Substitutions in an antibody Fv against a Lactococcus lactis DUF7674 protein

The surface covered by this antibody, on the DUF7674 domain-containing protein of Lactococcus lactis, consisted mostly of helices and short stretches of loop, with acidic side chains lying among hydrophobic ones.

Target sequence: MYYYSQAIKLLIDNFYELKEIYDDDEDYYIDLPYIFYESEFVPFIEKEIKENNINKLSSIFNFIEDLYINGDEKLKNLIGVSVIEALCLGPDFNYNMVHPYIGEVTKKEFDRMLNR

Starting heavy and light chains: VH: QVQLVESGGGVVRPGRSLRLSCAASGFTVRFFNMNWVRQAPGKGLEWVAYIRGRSGDKYYRDSVKGRFTISRDDSKNTLYLQMNSLRTEDTAVYYCAREGSGRIALLYPELFESVWGLGTTVTVSS VL: DIVMTQSPLSLSVTPGEPASISCRSSQSLLEALASLTLDWYLQKPGHSPQLLIYLLSNRASGVPDRFSGSGSGTEYTLKISRVEAEDVGVYYCMQTLQNTITFGQGTKLEIK

A model of the two together, with the target as the first chain:
Amino acid sequence: MYYYSQAIKLLIDNFYELKEIYDDDEDYYIDLPYIFYESEFVPFIEKEIKENNINKLSSIFNFIEDLYINGDEKLKNLIGVSVIEALCLGPDFNYNMVHPYIGEVTKKEFDRMLNR
Amino acid sequence: QVQLVESGGGVVRPGRSLRLSCAASGFTVRFFNMNWVRQAPGKGLEWVAYIRGRSGDKYYRDSVKGRFTISRDDSKNTLYLQMNSLRTEDTAVYYCAREGSGRIALLYPELFESVWGLGTTVTVSS
Amino acid sequence: DIVMTQSPLSLSVTPGEPASISCRSSQSLLEALASLTLDWYLQKPGHSPQLLIYLLSNRASGVPDRFSGSGSGTEYTLKISRVEAEDVGVYYCMQTLQNTITFGQGTKLEIK
């Protein structure tokens, strides 16, 4: 359904804040979707966690779950490596901060990475 | 090609300040995790500070927290270390480094090669 | 802070012989994610440090396959299967758990 080649478009179509950032640096990011997700999407998520923005967090993790369910294998790998792992390695990461918002597939990936 | 050049080291008395600069070429500093690492004479490597690519989140070793500030100027493609309240134990060669490790290095190994400058010497003595 | 303890601190090796350097962490580096926290650096005499091994066992670009890394929990090892004259220098392990970065004390490798 979704393909890795759509990774950047999928993200910027769903989150306007990231579209502005992408448009400013398109020449750098256009062929580097793993970098764009880790360098821009992850800090965006971490900001929303810190501000406890319930509606935005729900939208973010519904998007992530949708990509896990409907993405090709490389797109799933991108989410795992550049988003889930990066969140888990964050200095203030706490699973309970994301648990209310994650879908079942996303939960399995967190469980695998956190050895739970 | 990819290069880091540190400057701003010198000899100062305890309690004084210095600002180190690290001019980058061949890549855009804003997109990379950047570090300051120091090495006292005859001693091992010691991490000092880290600034996260893009977001600019900053992290410090405990012994410099509150005294040192890492920053970058994106328009000049330059990393800085502001060092206040200097102590004799801050005497070292200070390296600027782009990390060549991390999970995305497995996917883009040529873009995420480790790069270190030659260092700039800071001496804090009475 | 996580303390990284290297052994030996000094190593003298005959060319062609193997060498092994150990690094012990004060706490497990796997608490957040498996196998994502440990690097090895070499600083040759008069030079800046260079990355050898990242994420436990991955060789950096241009690093010969005689270098290998392994370990888990609190115990990590760098092995050189056949030491060559160009391998002289100080070897450091480094950990990056939760944006806390610490180096081991270094292991000086010399040729006999």
């Amino acid at each position: 359904m979704y393909y890795y080649s759509q990774a950047i478009k999928l993200l910027i179509d769903n989150f306007y804040e990231l579209k502005e950032i992408y448009d400013d640096d398109e020449d750098y990011y256009i062929d580097l979707p793993y970098i764009f997700y880790e360098s821009e999407f992850v800090p965006f998520i971490e900001k929303e966690i810190k501000e406890n923005n319930i509606n935005k967090l729900s939208s973010i993790f519904n998007f992530i779950e949708d990509l896990y369910i409907n993405g090709d294998e490389k797109l799933k790998n991108l989410i795992g490596v550049s988003v889930i792992e990066a969140l888990c390695l964050g200095p203030d990461f706490n699973y309970n901060m994301v648990h209310p918002y994650i879908g079942e597939v996303t939960k399995k990936e967190f469980d695998r990475m956190l050895n739970r | 090609q990819v290069q880091l050049v540190e400057s701003g080291g010198g000899v100062v008395r305890p309690g004084r300040s210095l600002r180190l600069s690290c001019a980058a070429s061949g890549f855009t500093v804003r997109f990379f995790n950047m570090n300051w690492v120091r090495q006292a004479p005859g001693k091992g490597l010691e991490w000092v500070a880290y600034i996260r690519g893009r977001s600019g989140d900053k992290y410090y070793r405990d012994s410099v927290k509150g005294r040192f500030t890492i920053s970058r100027d994106d328009s000049k493609n330059t990393l800085y270390l502001q060092m206040n309240s200097l102590r004799t134990e801050d005497t070292a060669v200070y390296y600027c480094a782009r990390e060549g490790s991390g999970r995305i290095a497995l996917l883009y190994p040529e873009l995420f090669e480790s790069v270190w400058g030659l260092g700039t010497t800071v001496t804090v003595s009475s | 802070d996580i303390v990284m303890t290297q052994s030996p601190l000094s190593l003298s090796v005959t060319p062609g012989e193997p060498a092994s350097i150990s690094c012990r962490s004060s706490q497990s580096l796997l608490e957040a994610l498996a196998s994502l926290t440990l690097d090895w650096y070499l600083q040759k005499p008069g030079h800046s440090p260079q990355l050898l091994i990242y994420l436990l066992s991955n060789r950096a670009s241009g690093v010969p396959d005689r270098f290998s890394g392994s370990g888990s929990g609190t115990e990590y090892t760098l092995k050189i299967s056949r030491v060559e004259a160009e391998d002289v220098g100080v070897y450091y392990c480094m950990q990056t758990l939760q944006n806390t970065i610490t180096f081991g004390q270094g292991t000086k490798l010399e040729i006999k």

All structures and outcomes here were computed, and none was confirmed by experiment. Positions are numbered sequentially along each chain, without an antibody numbering scheme. Antibody residues are marked heavy or light, and all others belong to the target. Each round altered the best design so far, called the parent, and was judged against it.

Round 1. The substitution was L to I at heavy position 107, in CDR-H3. The starting antibody could not be placed reliably, so the leucine's contacts were unknown. Status of this substitution: predicted affinity improved greatly, and the variant became the parent. The isoleucine lay against target Y34, and its branching near the backbone may have suited that ring or steadied the loop.

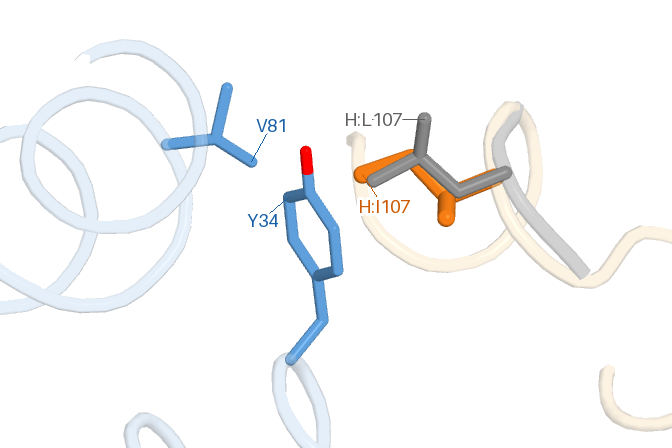
L to I at heavy position 107, with the old side chain gray, the new one orange, and target Y34 and V81 blue. Here and below, any dashes link polar atoms that lie close in one sampled model; the discussion ignores those that don't recur across predictions.

Round 2. Next came Y to D at heavy position 108, in CDR-H3. The tyrosine had nestled against target L32, Y34 and I35 and hydrogen-bonded to the Y34 backbone. When aspartate was introduced, predicted binding weakened sharply, and the parent stayed. No dependable placement emerged, probably because a short, charged side chain could not cover this hydrophobic patch.

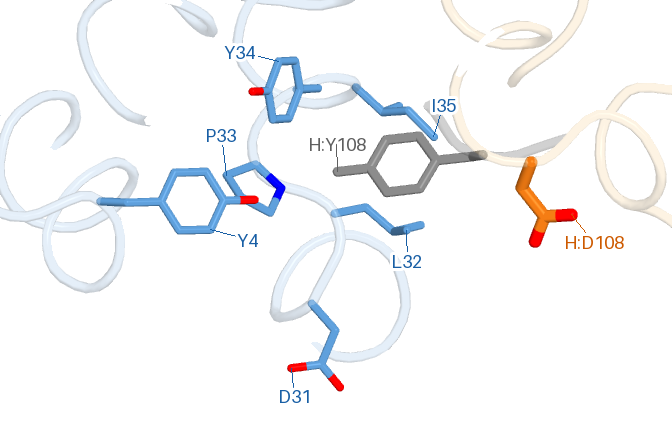
Y to D at heavy position 108, overlaid on the parent's pose, near target L32, Y34 and I35.

Round 3. Y to S at heavy position 108 replaced the same ring and its backbone hydrogen bond with a small, neutral side chain. Set against the parent, the variant was predicted to bind far more weakly and was dropped. Its position on the target was uncertain. Serine's hydroxyl was apparently no substitute for tyrosine's bulk and reach.

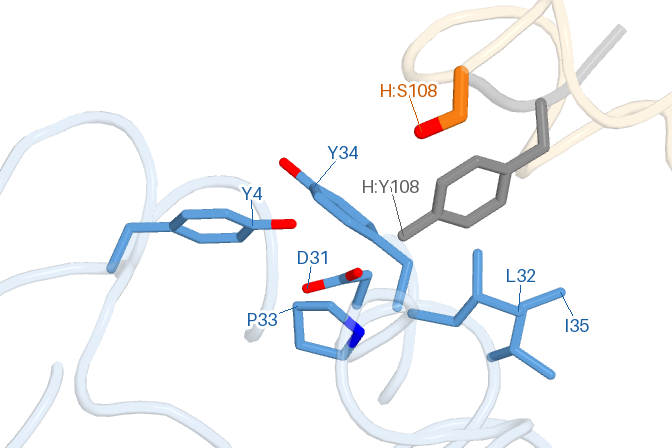
Y to S at heavy position 108, near target L32, Y34 and I35.

Round 4. R to F at heavy position 52, in CDR-H2, accompanied L to E at light position 36, in CDR-L1. The arginine had formed a salt bridge with target E46, while the leucine had no consistent partner. Incorporating both greatly reduced predicted affinity, and neither was kept. The modelled complex was unreliable. Losing the bridge or adding negative charge near an acidic surface could each have contributed.

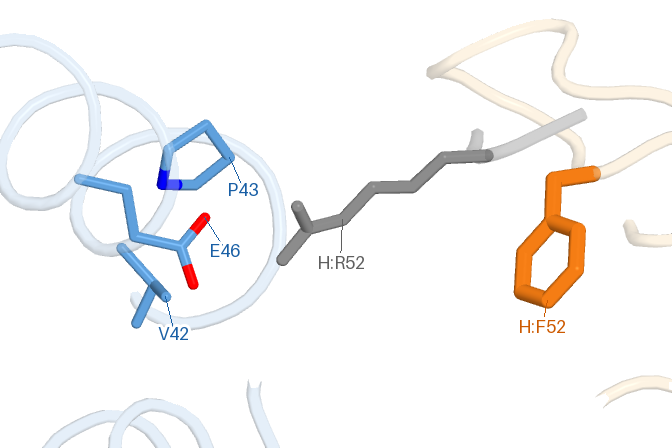
R to F at heavy position 52, near target V42, P43 and E46.

Round 5. R to N at heavy position 103 removed a CDR-H3 arginine that had touched target V81 and E85, forming a salt bridge with the latter. Its status was diminished predicted affinity, so the parent stood. Asparagine still hydrogen-bonded to E85, but a neutral amide probably could not replace the charge pairing.

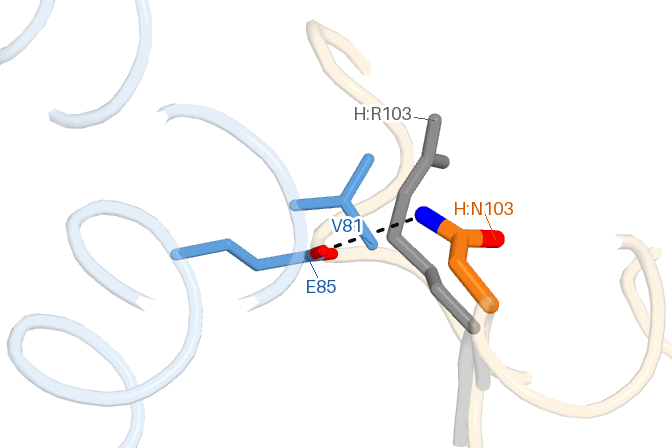
R to N at heavy position 103, near target V81 and E85.

Round 6. Y to L at heavy position 108 exchanged the ring that covered target L32, Y34 and I35 for an aliphatic side chain. With leucine introduced, binding was expected to weaken severely, and the variant was set aside. It could not be positioned with confidence, suggesting that hydrophobicity alone was insufficient here.

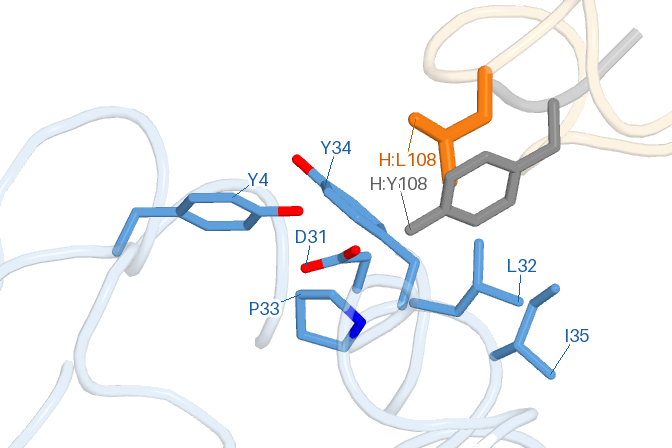
Y to L at heavy position 108, near target L32, Y34 and I35.

Round 7. R to L at heavy position 103 again replaced the arginine that had met target V81 and E85. The variant bound more weakly than the parent in the prediction and was not kept. Leucine touched only V81, while light A32 gained contact with target M113. Both asparagine and leucine lacked the E85 salt bridge, pointing to the value of positive charge.

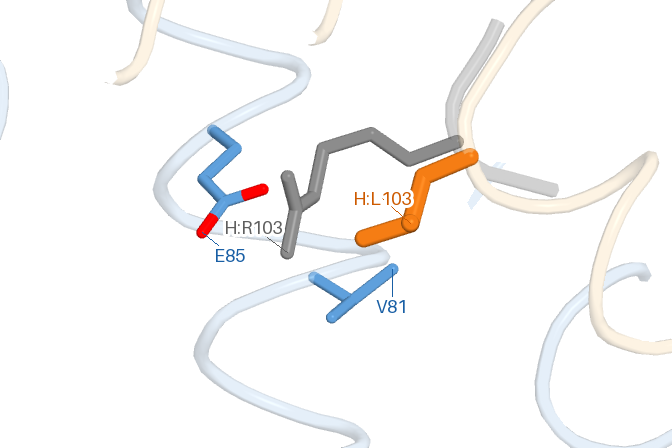
R to L at heavy position 103, near target V81 and E85.

Round 8. I to D at heavy position 104 changed a CDR-H3 residue that had rested on target Y34 and E38. Incorporating it cut computed affinity steeply, leaving the parent in place. No trustworthy arrangement was found. A carboxylate beside E38 was plausibly repelled, and it offered little nonpolar surface.

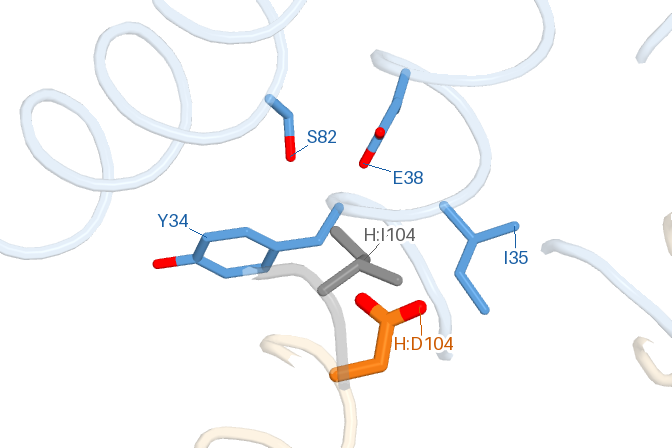
I to D at heavy position 104, near target Y34, I35 and E38.

Round 9. The substitution was R to Y at heavy position 54, in CDR-H2. The arginine had formed salt bridges with target D25 and E40, leaned on E40 and hydrogen-bonded to Y29. Status of the substitution: predicted affinity diminished, and the parent remained. Tyrosine lay against target Y29, I35 and S39; light L36 reached E85, and heavy F31 left D25. The new packing apparently did not repay the lost charge pairs.

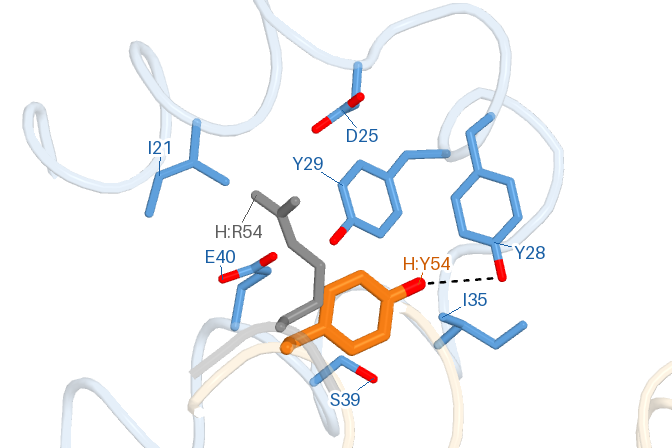
R to Y at heavy position 54, near target D25, Y29, I35, S39 and E40.

Round 10. R to H at heavy position 52 was paired with L to I at heavy position 111, in CDR-H3. The arginine had bridged to target E46, and the leucine had contacted L32. When both were introduced, predicted binding weakened, and they were discarded. Histidine found no lasting partner, and isoleucine only grazed L32. Neighbouring contacts shifted too: heavy R103 gained a salt bridge with E38, while heavy S55 left P43. Either substitution could have caused the decline.

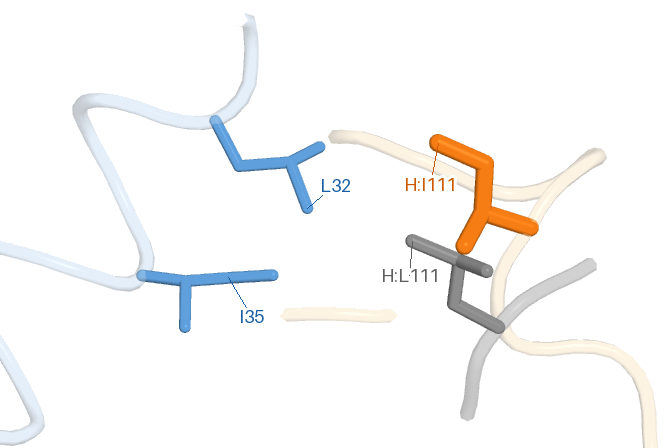
L to I at heavy position 111, near target L32 and I35.

Round 11. L to P at light position 30 altered a CDR-L1 residue that had merely brushed target N115. Compared with the parent, the variant was predicted to bind far more tightly and replaced it, retaining heavy I107. Proline sat against target L114 and N115. Light A32 gained contact with M113, light L36 with E85, and light Q98 formed a backbone-to-backbone hydrogen bond with L89. Proline restricts the backbone and may have held the loop in a shape that seated the light chain better.

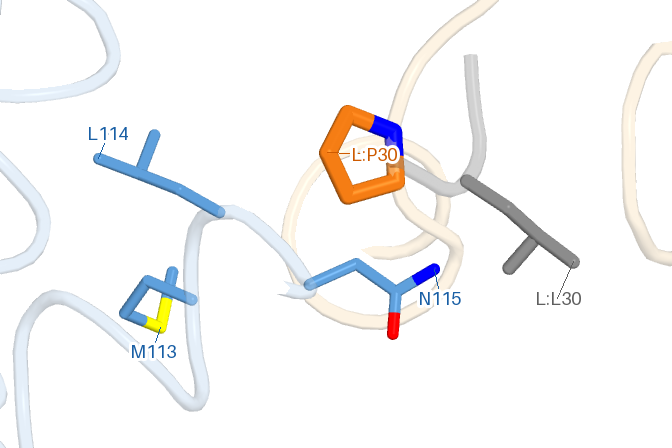
L to P at light position 30, with the earlier antibody overlaid on the new pose, near target M113, L114 and N115.

Round 12. Y to E at heavy position 59, in CDR-H2, was combined with Y to L at heavy position 108. The first tyrosine had touched target P91, and the second L32, Y34 and I35. Incorporating the pair greatly reduced modelled affinity, so the parent was unchanged. Glutamate made no persistent contact, leucine skimmed L32, and heavy L111 lost its hold on L32. Given round 6, the leucine might have sufficed, leaving the glutamate's share unclear.

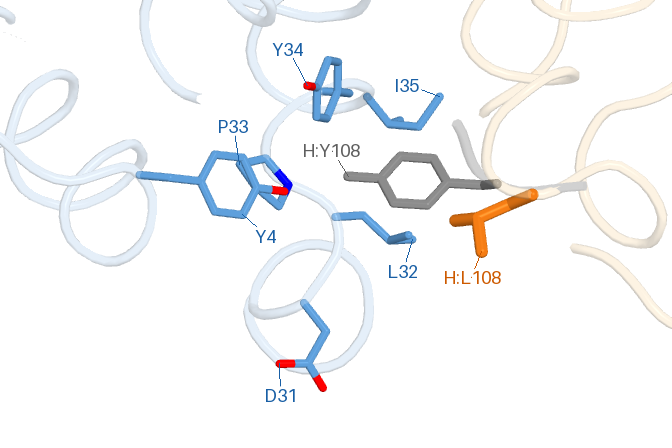
Y to L at heavy position 108 in the paired variant, near target L32, Y34 and I35.

Round 13. I to L at heavy position 104 reshaped a side chain that, in this parent, lay against target I35. Its status was roughly unchanged predicted affinity, and isoleucine stayed. Leucine contacted Y34 and E38 instead. Together with round 8, this suggested that nonpolar character mattered more than exact branching.

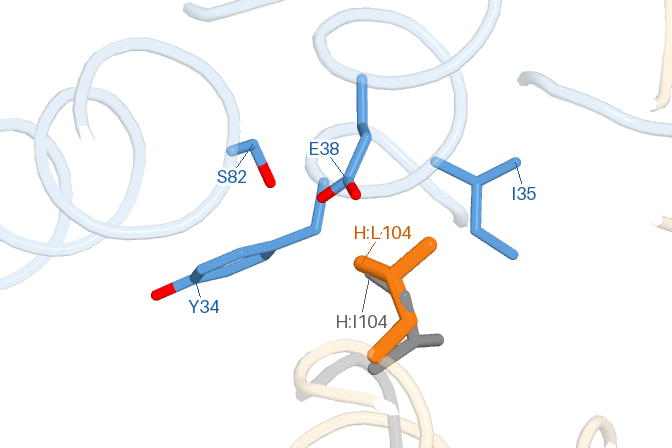
I to L at heavy position 104, near target Y34, I35 and E38.

Round 14. Y to L at heavy position 108 was made alone in the parent carrying light P30, where the tyrosine still engaged target L32, Y34 and I35. Once leucine was introduced, predicted binding weakened greatly, and the tyrosine was retained. Leucine touched only I35 and lacked the hydrogen bond to Y34, though heavy R103 picked up A86. The added light-chain contacts seemingly could not compensate for the missing ring and hydroxyl.

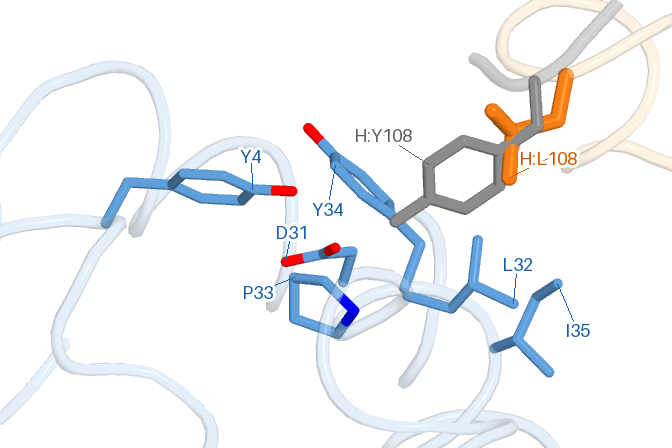
Y to L at heavy position 108 alone, near target L32, Y34 and I35.

Round 15. R to N at heavy position 52 came with Q to E at light position 98, in CDR-L3. The arginine had paired with target E46; the glutamine had touched G90 and P91 and shared a backbone hydrogen bond with L89. Against the parent, the variant was computed to bind far more weakly and was dropped. Neither new residue held a stable contact, and heavy R54 lost its hydrogen bond to Y29. Both substitutions made the antibody more negative, perhaps unfavorably for this acidic surface, but their effects could not be separated.

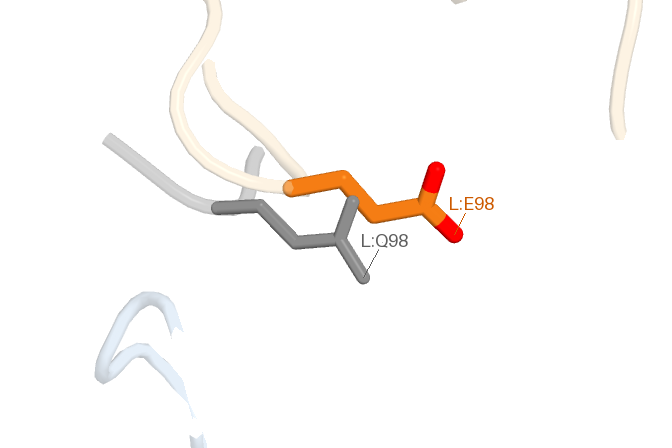
Q to E at light position 98, with the parent overlaid on the new pose and no target residue near enough to draw.

Round 16. F to H at heavy position 31, in CDR-H1, was joined by Q to G at light position 98. The phenylalanine had rested on target D25 and Y28, and the glutamine had engaged L89, G90 and P91. Incorporating both boosted predicted affinity, and both were kept. Histidine preserved the packing and added a hydrogen bond to D25, while glycine kept only the backbone bond to L89. Heavy R54 gained contact with I21 and a salt bridge with D24, but lost its bond to Y29. A polar ring may have suited the acidic patch, although neither substitution could be credited alone.

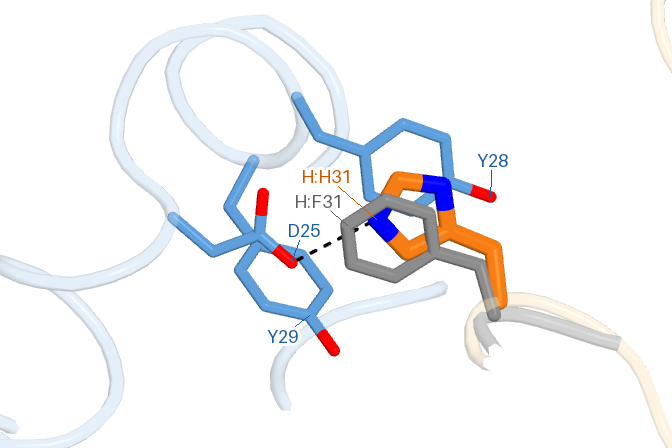
F to H at heavy position 31, near target D25, Y28 and Y29.

The best design came from round 16, carried heavy H31 and I107 with light P30 and G98, and was predicted to bind far better than the start.

Final sequences: VH: QVQLVESGGGVVRPGRSLRLSCAASGFTVRHFNMNWVRQAPGKGLEWVAYIRGRSGDKYYRDSVKGRFTISRDDSKNTLYLQMNSLRTEDTAVYYCAREGSGRIALIYPELFESVWGLGTTVTVSS VL: DIVMTQSPLSLSVTPGEPASISCRSSQSLPEALASLTLDWYLQKPGHSPQLLIYLLSNRASGVPDRFSGSGSGTEYTLKISRVEAEDVGVYYCMQTLGNTITFGQGTKLEIK

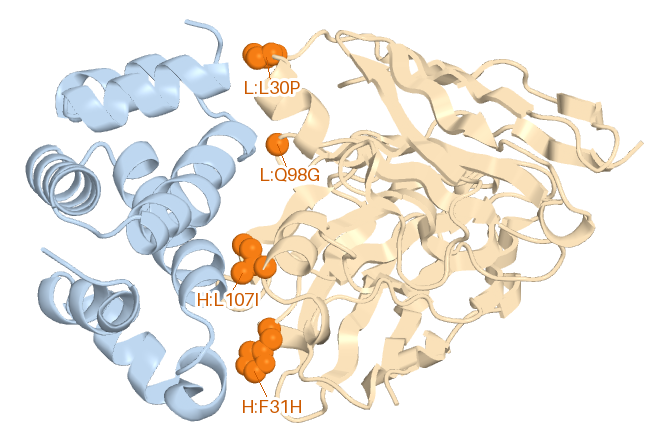
The final complex, with the target pale blue, the antibody pale orange and side chains differing from the start as orange spheres.

The predictions favored a hydrophobic CDR-H3 over target L32, Y34 and I35: tyrosine at heavy 108, isoleucine at heavy 107, and isoleucine or leucine at heavy 104. Around it they favored arginines facing acids, with heavy R103 at E38 and E85, and heavy R54 at D24 and D25. Heavy R52 at E46 probably belonged with these, though it was never changed alone. In the light chain they favored proline at position 30 beside target L114 and N115, in a design where light L33, L36 and L97 gathered around target L89. Histidine at heavy 31 and glycine at light 98 were supported only as a pair. The changes to avoid, by these predictions, were small or aliphatic replacements for heavy Y108, loss of the salt-bridging arginines, and new acidic side chains facing this already acidic surface.